# Minibinder mutations against dynein axonemal intermediate chain 4

The target was dynein axonemal intermediate chain 4 from Gobiidae, possibly a single domain of it.

Target sequence: MCIPQISINYIYLAGTRDGFIHLCSVFRPYFLETYEKHFLPVNSIEWSPFSPDLFLSCSSDWTVQLWRRDNPKPILGFSSSQTAVYGVRWSPKWPTVFAALKAEQLEIWDLKISILDPALVLKAGAVEFTSVQFCSEADTVVVGDTHGEVKVHQLHNLGVGSDGQVNNTQI

Starting binder: DRTIRSALPPFGPYITIAFPPDMRIDSEAVELIAAHAASIAAEQFRRRNGDDDDDELRRQLRRFRDRFRRQLLRIARR

Predicted complex (target, then binder):
């Protein structure tokens, strides 16, 4: 009883060094879809925890891309500096919020605030950032660096109109 | 976290694999998924280097499959 529907739909996304993203099924000898936009290695991909049809990708081509599963063209691209993006993470709390990890900075994007610029940029300084993770309970992001240190930042005024920030984003 | 990420070494076939958050990966499926992901990695190598086999590359692809299998088992336990 437990898992007959899940086993029939073993799908996943696979990103390559050439910049391709493939939608794969383990039961089929072909790709279900190919998403072409990145032209350098795809460093990370993450499905939205809120919508089964959305995912983010990031690449050494300096960009984060937002995709719908049913569309081979990206919905939106995001770039704020000319440096590789090594990680991308959705917020577990706010559907329009994600983190983009670069060596020199961590960017927090909120699409309710802007699709052109990050809502927050945390500079690494003398180290390089290597990892990022959201914590679900405290609206907190955890960032690791090249010195093996972990920094914890609590995020305020995102996804919902707190402290007088504009709530009228169109997404 | 339903994503398996790999480092980007200068010379290996690397892929990043992301599973939907609501997909269950049972123990029966782990080997099938690991073999399929290894096949994708091997195809990326063949596109770059042709069909010639290399004992070091075979060893690297086997390590990739085994590492990926272990990561799948962690996801399956959740």
């Amino acid at each position: 009883m437990c898992i007959p529907q899940i086993s029939i739909n073993y799908i996943y996304l696979a990103g390559t060094r050439d910049g391709f993203i493939h939608l794969c099924s383990v039961f089929r000898p072909y790709f279900l879809e190919t998403y072409e936009k990145h032209f350098l290695p795809v460093n990370s991909i993450e499905w939205s925890p809120f919508s089964p049809d959305l995912f983010l990708s990031c690449s050494s081509d300096w960009t984060v891309q937002l995709w719908r599963r049913d569309n081979p063209k990206p919905i939106l691209g995001f770039s704020s500096s000319q440096t590789a993006v090594y990680g991308v993470r959705w917020s577990p709390k706010w559907p329009t919020v994600f983190a983009a990890l670069k060596a020199e900075q961590l960017e927090i994007w909120d699409l309710k605030i802007s699709i052109l610029d990050p809502a927050l940029v945390l500079k690494a300084g003398a180290v390089e950032f290597t990892s990022v993770q959201f914590c679900s309970e405290a609206d907190t992001v955890v960032v690791g660096d090249t010195h093996g240190e972990v920094k914890v930042h609590q995020l305020h005024n995102l996804g919902v109109g707190s402290d007088g920030q504009v709530n009228n984003t169109q997404i | 976290d339903r994503t398996i990420r790999s480092a980007l070494p200068p010379f290996g076939p690397y892929i990043t694999i992301a599973f939907p958050p609501d997909m269950r990966i049972d123990s029966e499926a782990v080997e099938l998924i690991a073999a399929h992901a290894a096949s994708i990695a091997a195809e990326q190598f063949r596109r770059r280097n042709g069909d010639d086999d290399d004992d070091e590359l075979r060893r690297q692809l086997r390590r990739f499959r085994d590492r990926f299998r272990r990561q799948l088992l962690r996801i399956a336990r959740r």

All structures and binding effects described here were computed rather than measured, so however plausible, they remain predictions.

## T16V

Binder Thr16, in the second strand, made a backbone hydrogen bond with target Gly15 and lay against Val42 through Ile45. Replacing it with valine helped predicted binding, and this design became the baseline.

Val16 kept the backbone bond and the contacts with target Ser44 and Ile45, while binder Tyr14 gained a hydrogen bond to the target's Val42 backbone. Valine retains threonine's strand-friendly branching but swaps its hydroxyl for a methyl, which probably suited the neighboring Ile45.

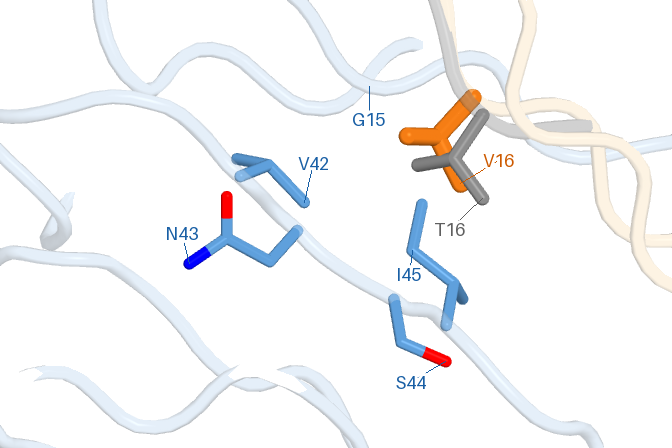
T16V beside target Gly15 and Val42 through Ile45, with the old side chain gray, the new one orange and target residues blue. Dashes in these pictures mark polar contacts in a single prediction; some don't hold up in repeat predictions, and the text doesn't count them.

## A18D/R24N

Binder Ala18 made backbone hydrogen bonds with target Leu13 and Trp47 and touched Ile45; loop residue Arg24 had no stable contact. The A18D/R24N change hurt predicted binding severely and was dropped.

Asp18 added contacts with target Glu46 and Trp47, and Asn24 grazed Asn9, but binder Thr3 and Val16 both lost hold of target Ile45. Burying a charge beside hydrophobic residues was the likely cost, although neither mutation was tested alone.

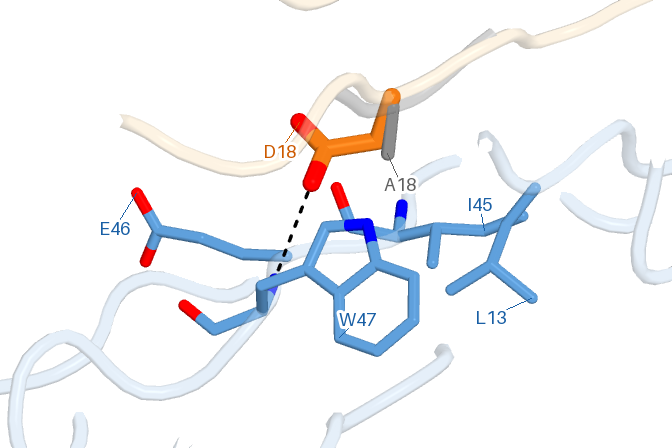
A18D with target Leu13, Ile45, Glu46 and Trp47.

## I15L/R48I

Binder Ile15, in the second strand, touched target Ala14. Arg48, in the first helix, lay against the target's like-charged Arg17 and formed a salt bridge with Asp18. With I15L/R48I in place, the binder was predicted to match the baseline, which was retained.

Leu15 and Ile48 still touched Ala14 and Arg17, respectively. Relief of charge repulsion may have offset the lost salt bridge.

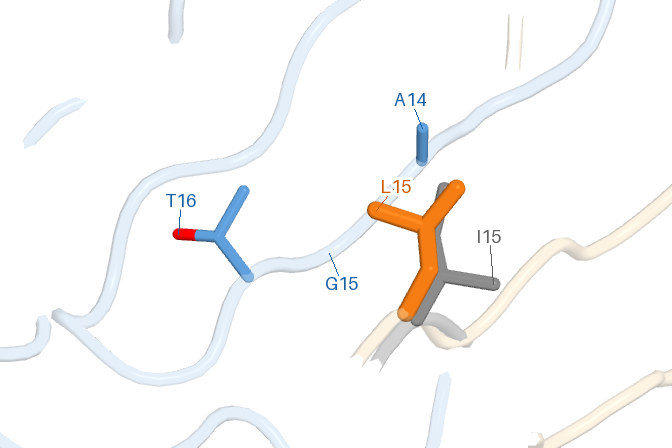
I15L with target Ala14, Gly15 and Thr16.

## Y14V/F19L

Binder Tyr14, in the second strand, contacted target Thr16 and Arg17 and hydrogen-bonded to Asn43 and the Val42 backbone. Loop residue Phe19 rested on target Tyr12. This pair weakened predicted binding and was discarded.

Val14 now touched target Ala14, and Leu19 only brushed Tyr12 and Trp47. New backbone bonds joined binder Pro13 to target Arg17 and binder Ile15 to target Gly15, suggesting that the strand had slipped into a less favorable pairing.

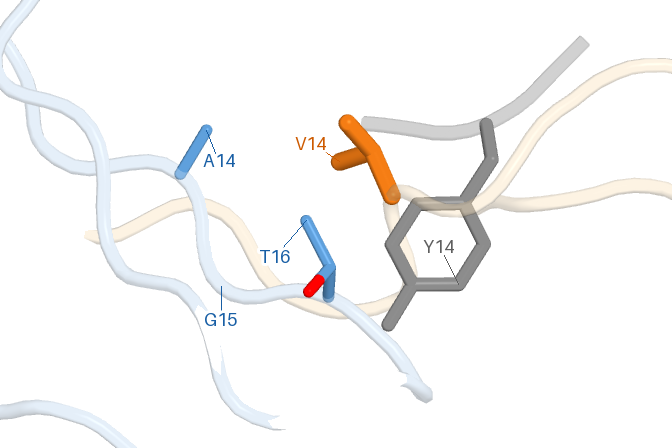
Y14V with target Ala14, Gly15 and Thr16, the old binder superimposed on the new pose.

## L32W/I33V

In the binder's first helix, Leu32 touched target Val26, and Ile33 touched both Tyr12 and Val26. The L32W/I33V change hurt modelled binding and was not kept.

Trp32 reached target Val26 and Phe27, but Val33 lost Val26, and binder Val16 and Arg48 no longer sat against target Ile45 and Arg17. Enlarging one side chain while shortening its neighbor may have seated the helix less well.

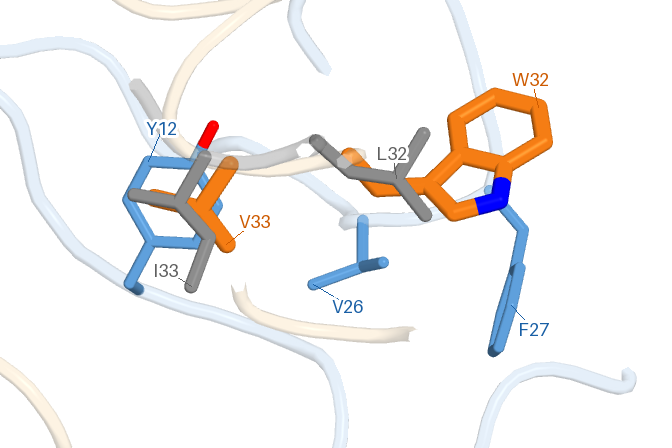
L32W/I33V with target Tyr12, Val26 and Phe27.

## I15V/F19I

Binder Ile15 lay against target Ala14, and Phe19 against target Tyr12. With I15V/F19I in place, the binder outperformed the baseline in the predictions and replaced it.

Val15 only skimmed target Ala14 and Gly15, while Ile19 held Tyr12. Binder Tyr14 traded target Thr16 for Pro41, and binder Pro20 and Ala29 reached Tyr12 and Val26, respectively. The smaller side chains perhaps let their neighbors settle closer, but the credit belongs to the pair.

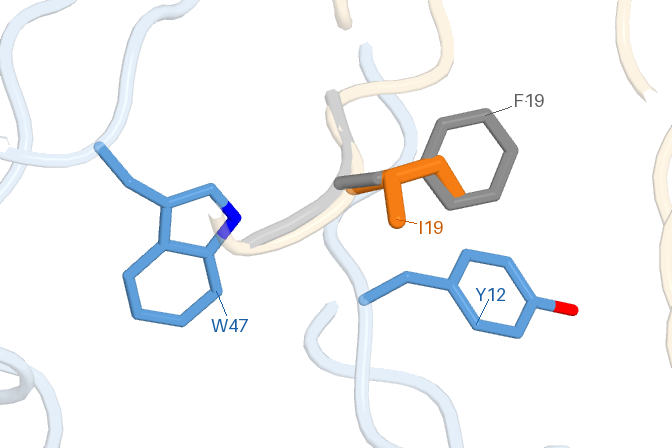
F19I with target Tyr12 and Trp47.

## F11L/Y14R

Binder loop residue Phe11 grazed target Arg17, while Tyr14 engaged target Arg17, Pro41, Val42 and Asn43. These mutations made little difference to predicted binding, and the baseline stood.

Leu11 made no lasting contact. Arg14 kept a hydrogen bond to target Asn43 and paired with the Arg17 backbone, which may have compensated for lost packing and for bringing like charges together.

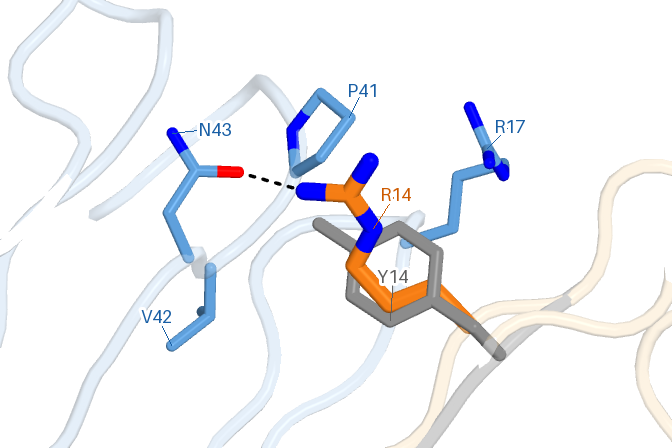
Y14R with target Arg17, Pro41, Val42 and Asn43.

## D1S/H36Q

The binder's terminal Asp1 brushed target Arg89. His36, in the first helix, hydrogen-bonded to target Tyr12 and touched Cys24 and Phe31. The D1S/H36Q change helped predicted binding and was carried forward.

Ser1 still only brushed Arg89, and Gln36 rested against Tyr12 without the hydrogen bond. These contacts did not explain the gain, and neither mutation was isolated.

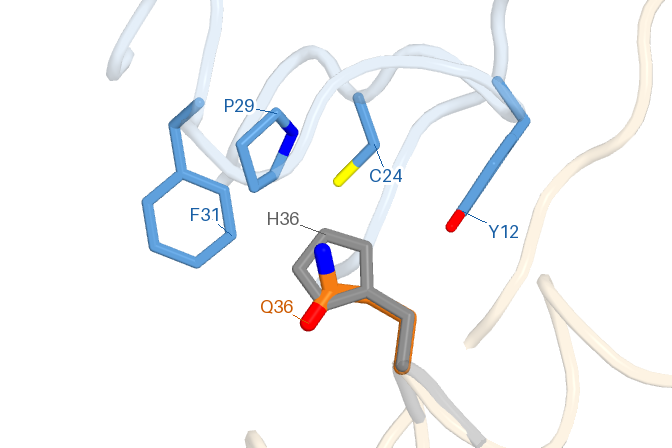
H36Q with target Tyr12, Cys24, Pro29 and Phe31.

## R5K

Binder Arg5, in the first strand, made marginal contact with target Asn43. With R5K in place, computed binding matched the baseline, so arginine stayed.

Lys5 hydrogen-bonded to the Asn43 backbone. The charge was unchanged, and competition from water may have left the new bond worth little.

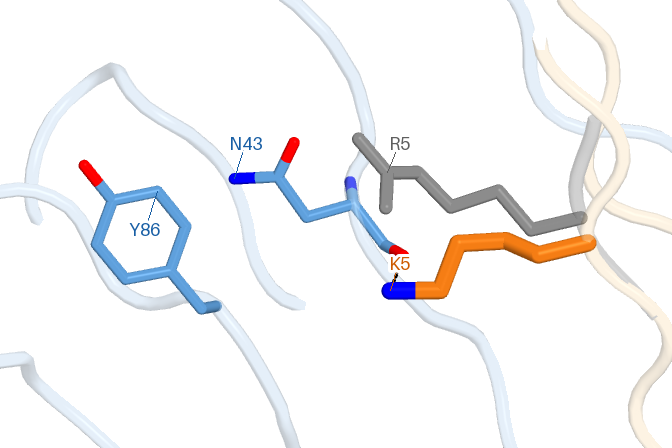
R5K with target Asn43 and Tyr86.

## P13E

Binder Pro13, early in the second strand, had no persistent contact with the target. Glutamate here improved predicted binding and joined the baseline.

Glu13 formed a salt bridge with target Arg17, and binder Arg48 gained one with target Asp18. Complementing Arg17's positive charge probably helped, and removing proline may also have eased the strand's geometry.

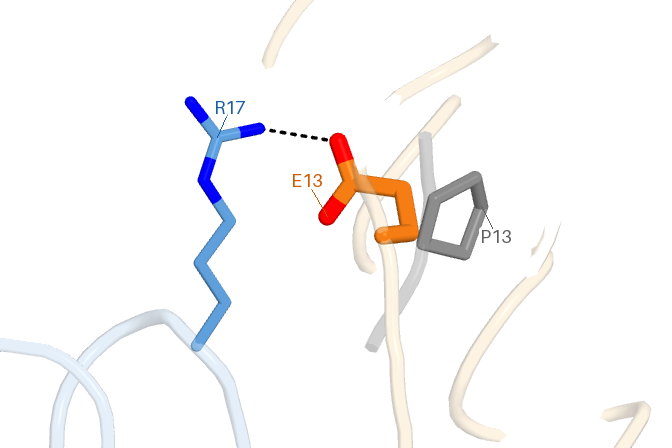
P13E with target Arg17.

## I19L/R24P

In the binder's loop after the second strand, Ile19 touched target Tyr12 and Arg24 had no regular partner. The I19L/R24P change was neutral for predicted binding and was not adopted.

Leu19 kept Tyr12, and Pro24 met target Asn9 and Tyr10. Binder Met23 gained target Tyr12 while Pro21 lost target Trp47, so the loop seemed to exchange contacts of similar value.

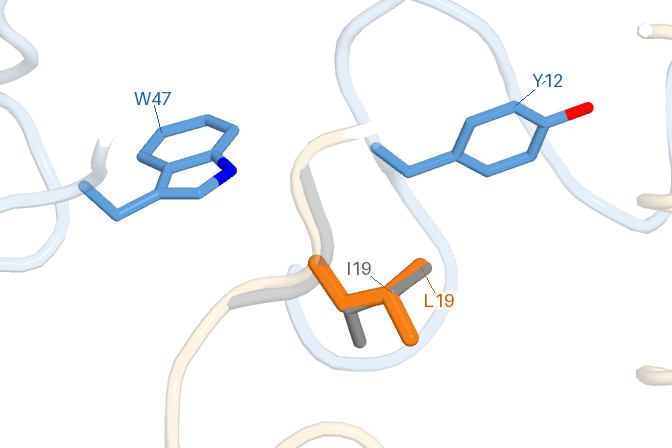
I19L with target Tyr12 and Trp47.

## L32R

Binder Leu32 lay against target Val26 and Phe27. With L32R in place, the design was predicted to bind about as well as the baseline, which stayed.

Arg32 touched only Val26. The hydrocarbon part of its side chain may have stood in for leucine.

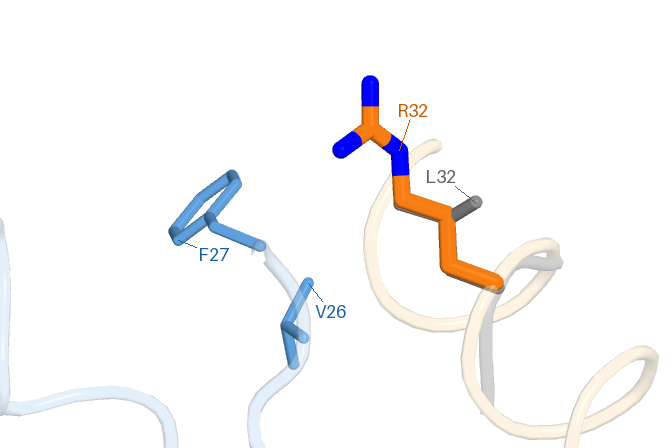
L32R with target Val26 and Phe27.

## I17V/A29L

Binder strand residue Ile17 contacted target Tyr12 and Ala14, and helix residue Ala29 contacted target Val26. Together, the mutations left predicted binding about the same and were set aside.

Leu29 spanned target Tyr10, Val26 and Phe27, and binder Gln36 gained hydrogen bonds to target Tyr12 and the Ser25 and Val26 backbones. However, binder Val17 lost target Ala14, and Val16 lost Ile45. Gains along the helix may have balanced losses along the strand.

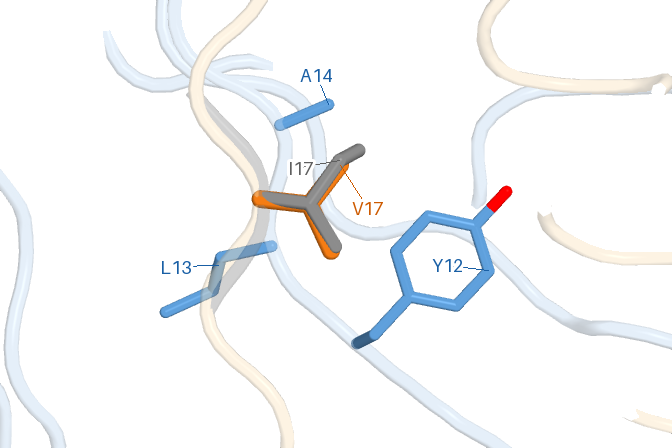
I17V with target Tyr12, Leu13 and Ala14.

## I19L

Binder Ile19, which sat against target Tyr12, was now mutated alone. The I19L change was neutral for modelled binding, and isoleucine remained.

Leu19 made the same contact, suggesting that either aliphatic shape could cover the ring.

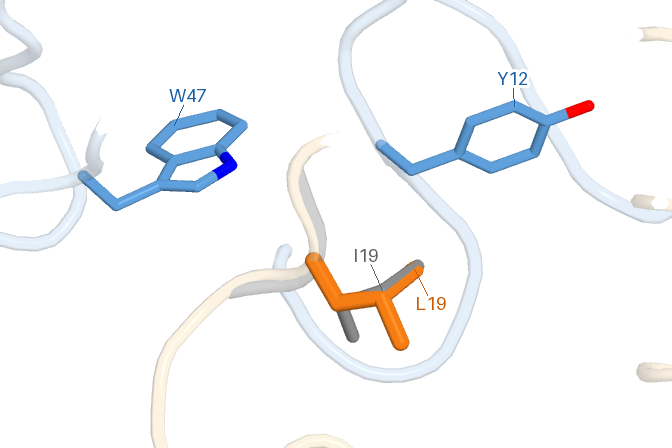
I19L with target Tyr12 and Trp47.

## T3H

Binder Thr3, in the first strand, hydrogen-bonded to the backbone of target Ile45. With T3H in place, the binder underperformed the baseline in the predictions, so threonine was kept.

His3 bonded to target Arg89 instead. A bond to a flexible side chain was probably a poor substitute for threonine's short link to the backbone.

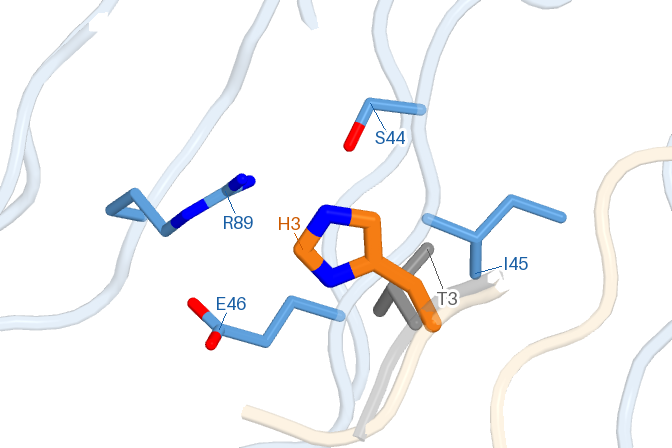
T3H with target Ser44, Ile45, Glu46 and Arg89.

## Y14S

Binder Tyr14 lay against target Arg17, Pro41 and Val42, with hydrogen bonds to Asn43 and the Val42 backbone. Shrinking it to serine left predicted binding essentially unchanged, and the baseline held.

Ser14 paired with the backbone of target Arg17, while binder Arg5 and Val16 settled against target Asn43. The aromatic ring appeared dispensable when this backbone bond formed, as it also had with arginine at position 14.

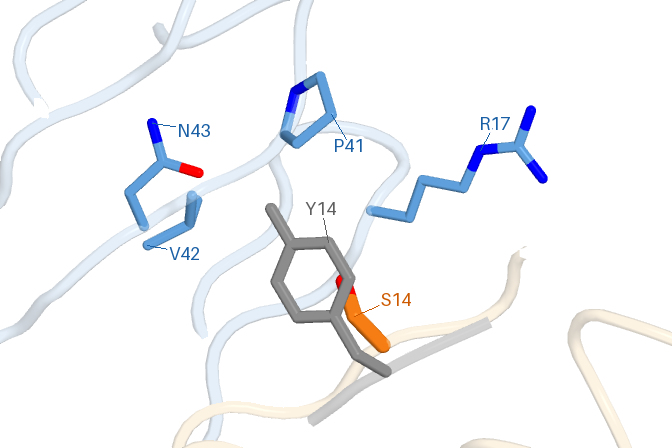
Y14S with target Arg17, Pro41, Val42 and Asn43.

## D1S/P13E/I15V/T16V/F19I/H36Q

The best design was the baseline established by P13E. Its predicted binding was far better than that of the starting binder, and its interface was modelled with confidence.

Final binder: SRTIRSALPPFGEYVVIAIPPDMRIDSEAVELIAAQAASIAAEQFRRRNGDDDDDELRRQLRRFRDRFRRQLLRIARR

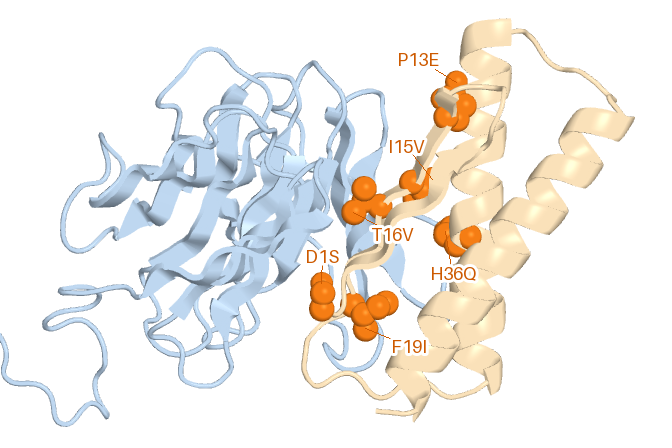
The whole final complex, with the target pale blue, the binder pale orange and side chains that differ from the start as orange spheres.

The predictions favored a binder strand paired with the target's Leu13 and Gly15 backbone, with compact nonpolar side chains, Val16 and Ala18, facing target Ile45. Binder Thr3 supplied a hydrogen bond to that residue's backbone. Hydrophobic binder residues Ile17, Ile19, Pro20 and Ile33 surrounded target Tyr12, joined by Gln36, while Pro20 and Pro21 covered target Trp47. At the charged loop, the models favored an acidic residue at binder position 13 opposite target Arg17; binder Arg47 and Arg48 paired with target Asp18.

Binder positions 5, 14 and 32 tolerated some substitutions, and position 19 accepted leucine as readily as isoleucine. The predictions argued against histidine at position 3. Less certainly, because the mutations came in pairs, they also argued against a charge at position 18, changes that shift the strand pairing, and a bulky residue 32 combined with a shortened residue 33.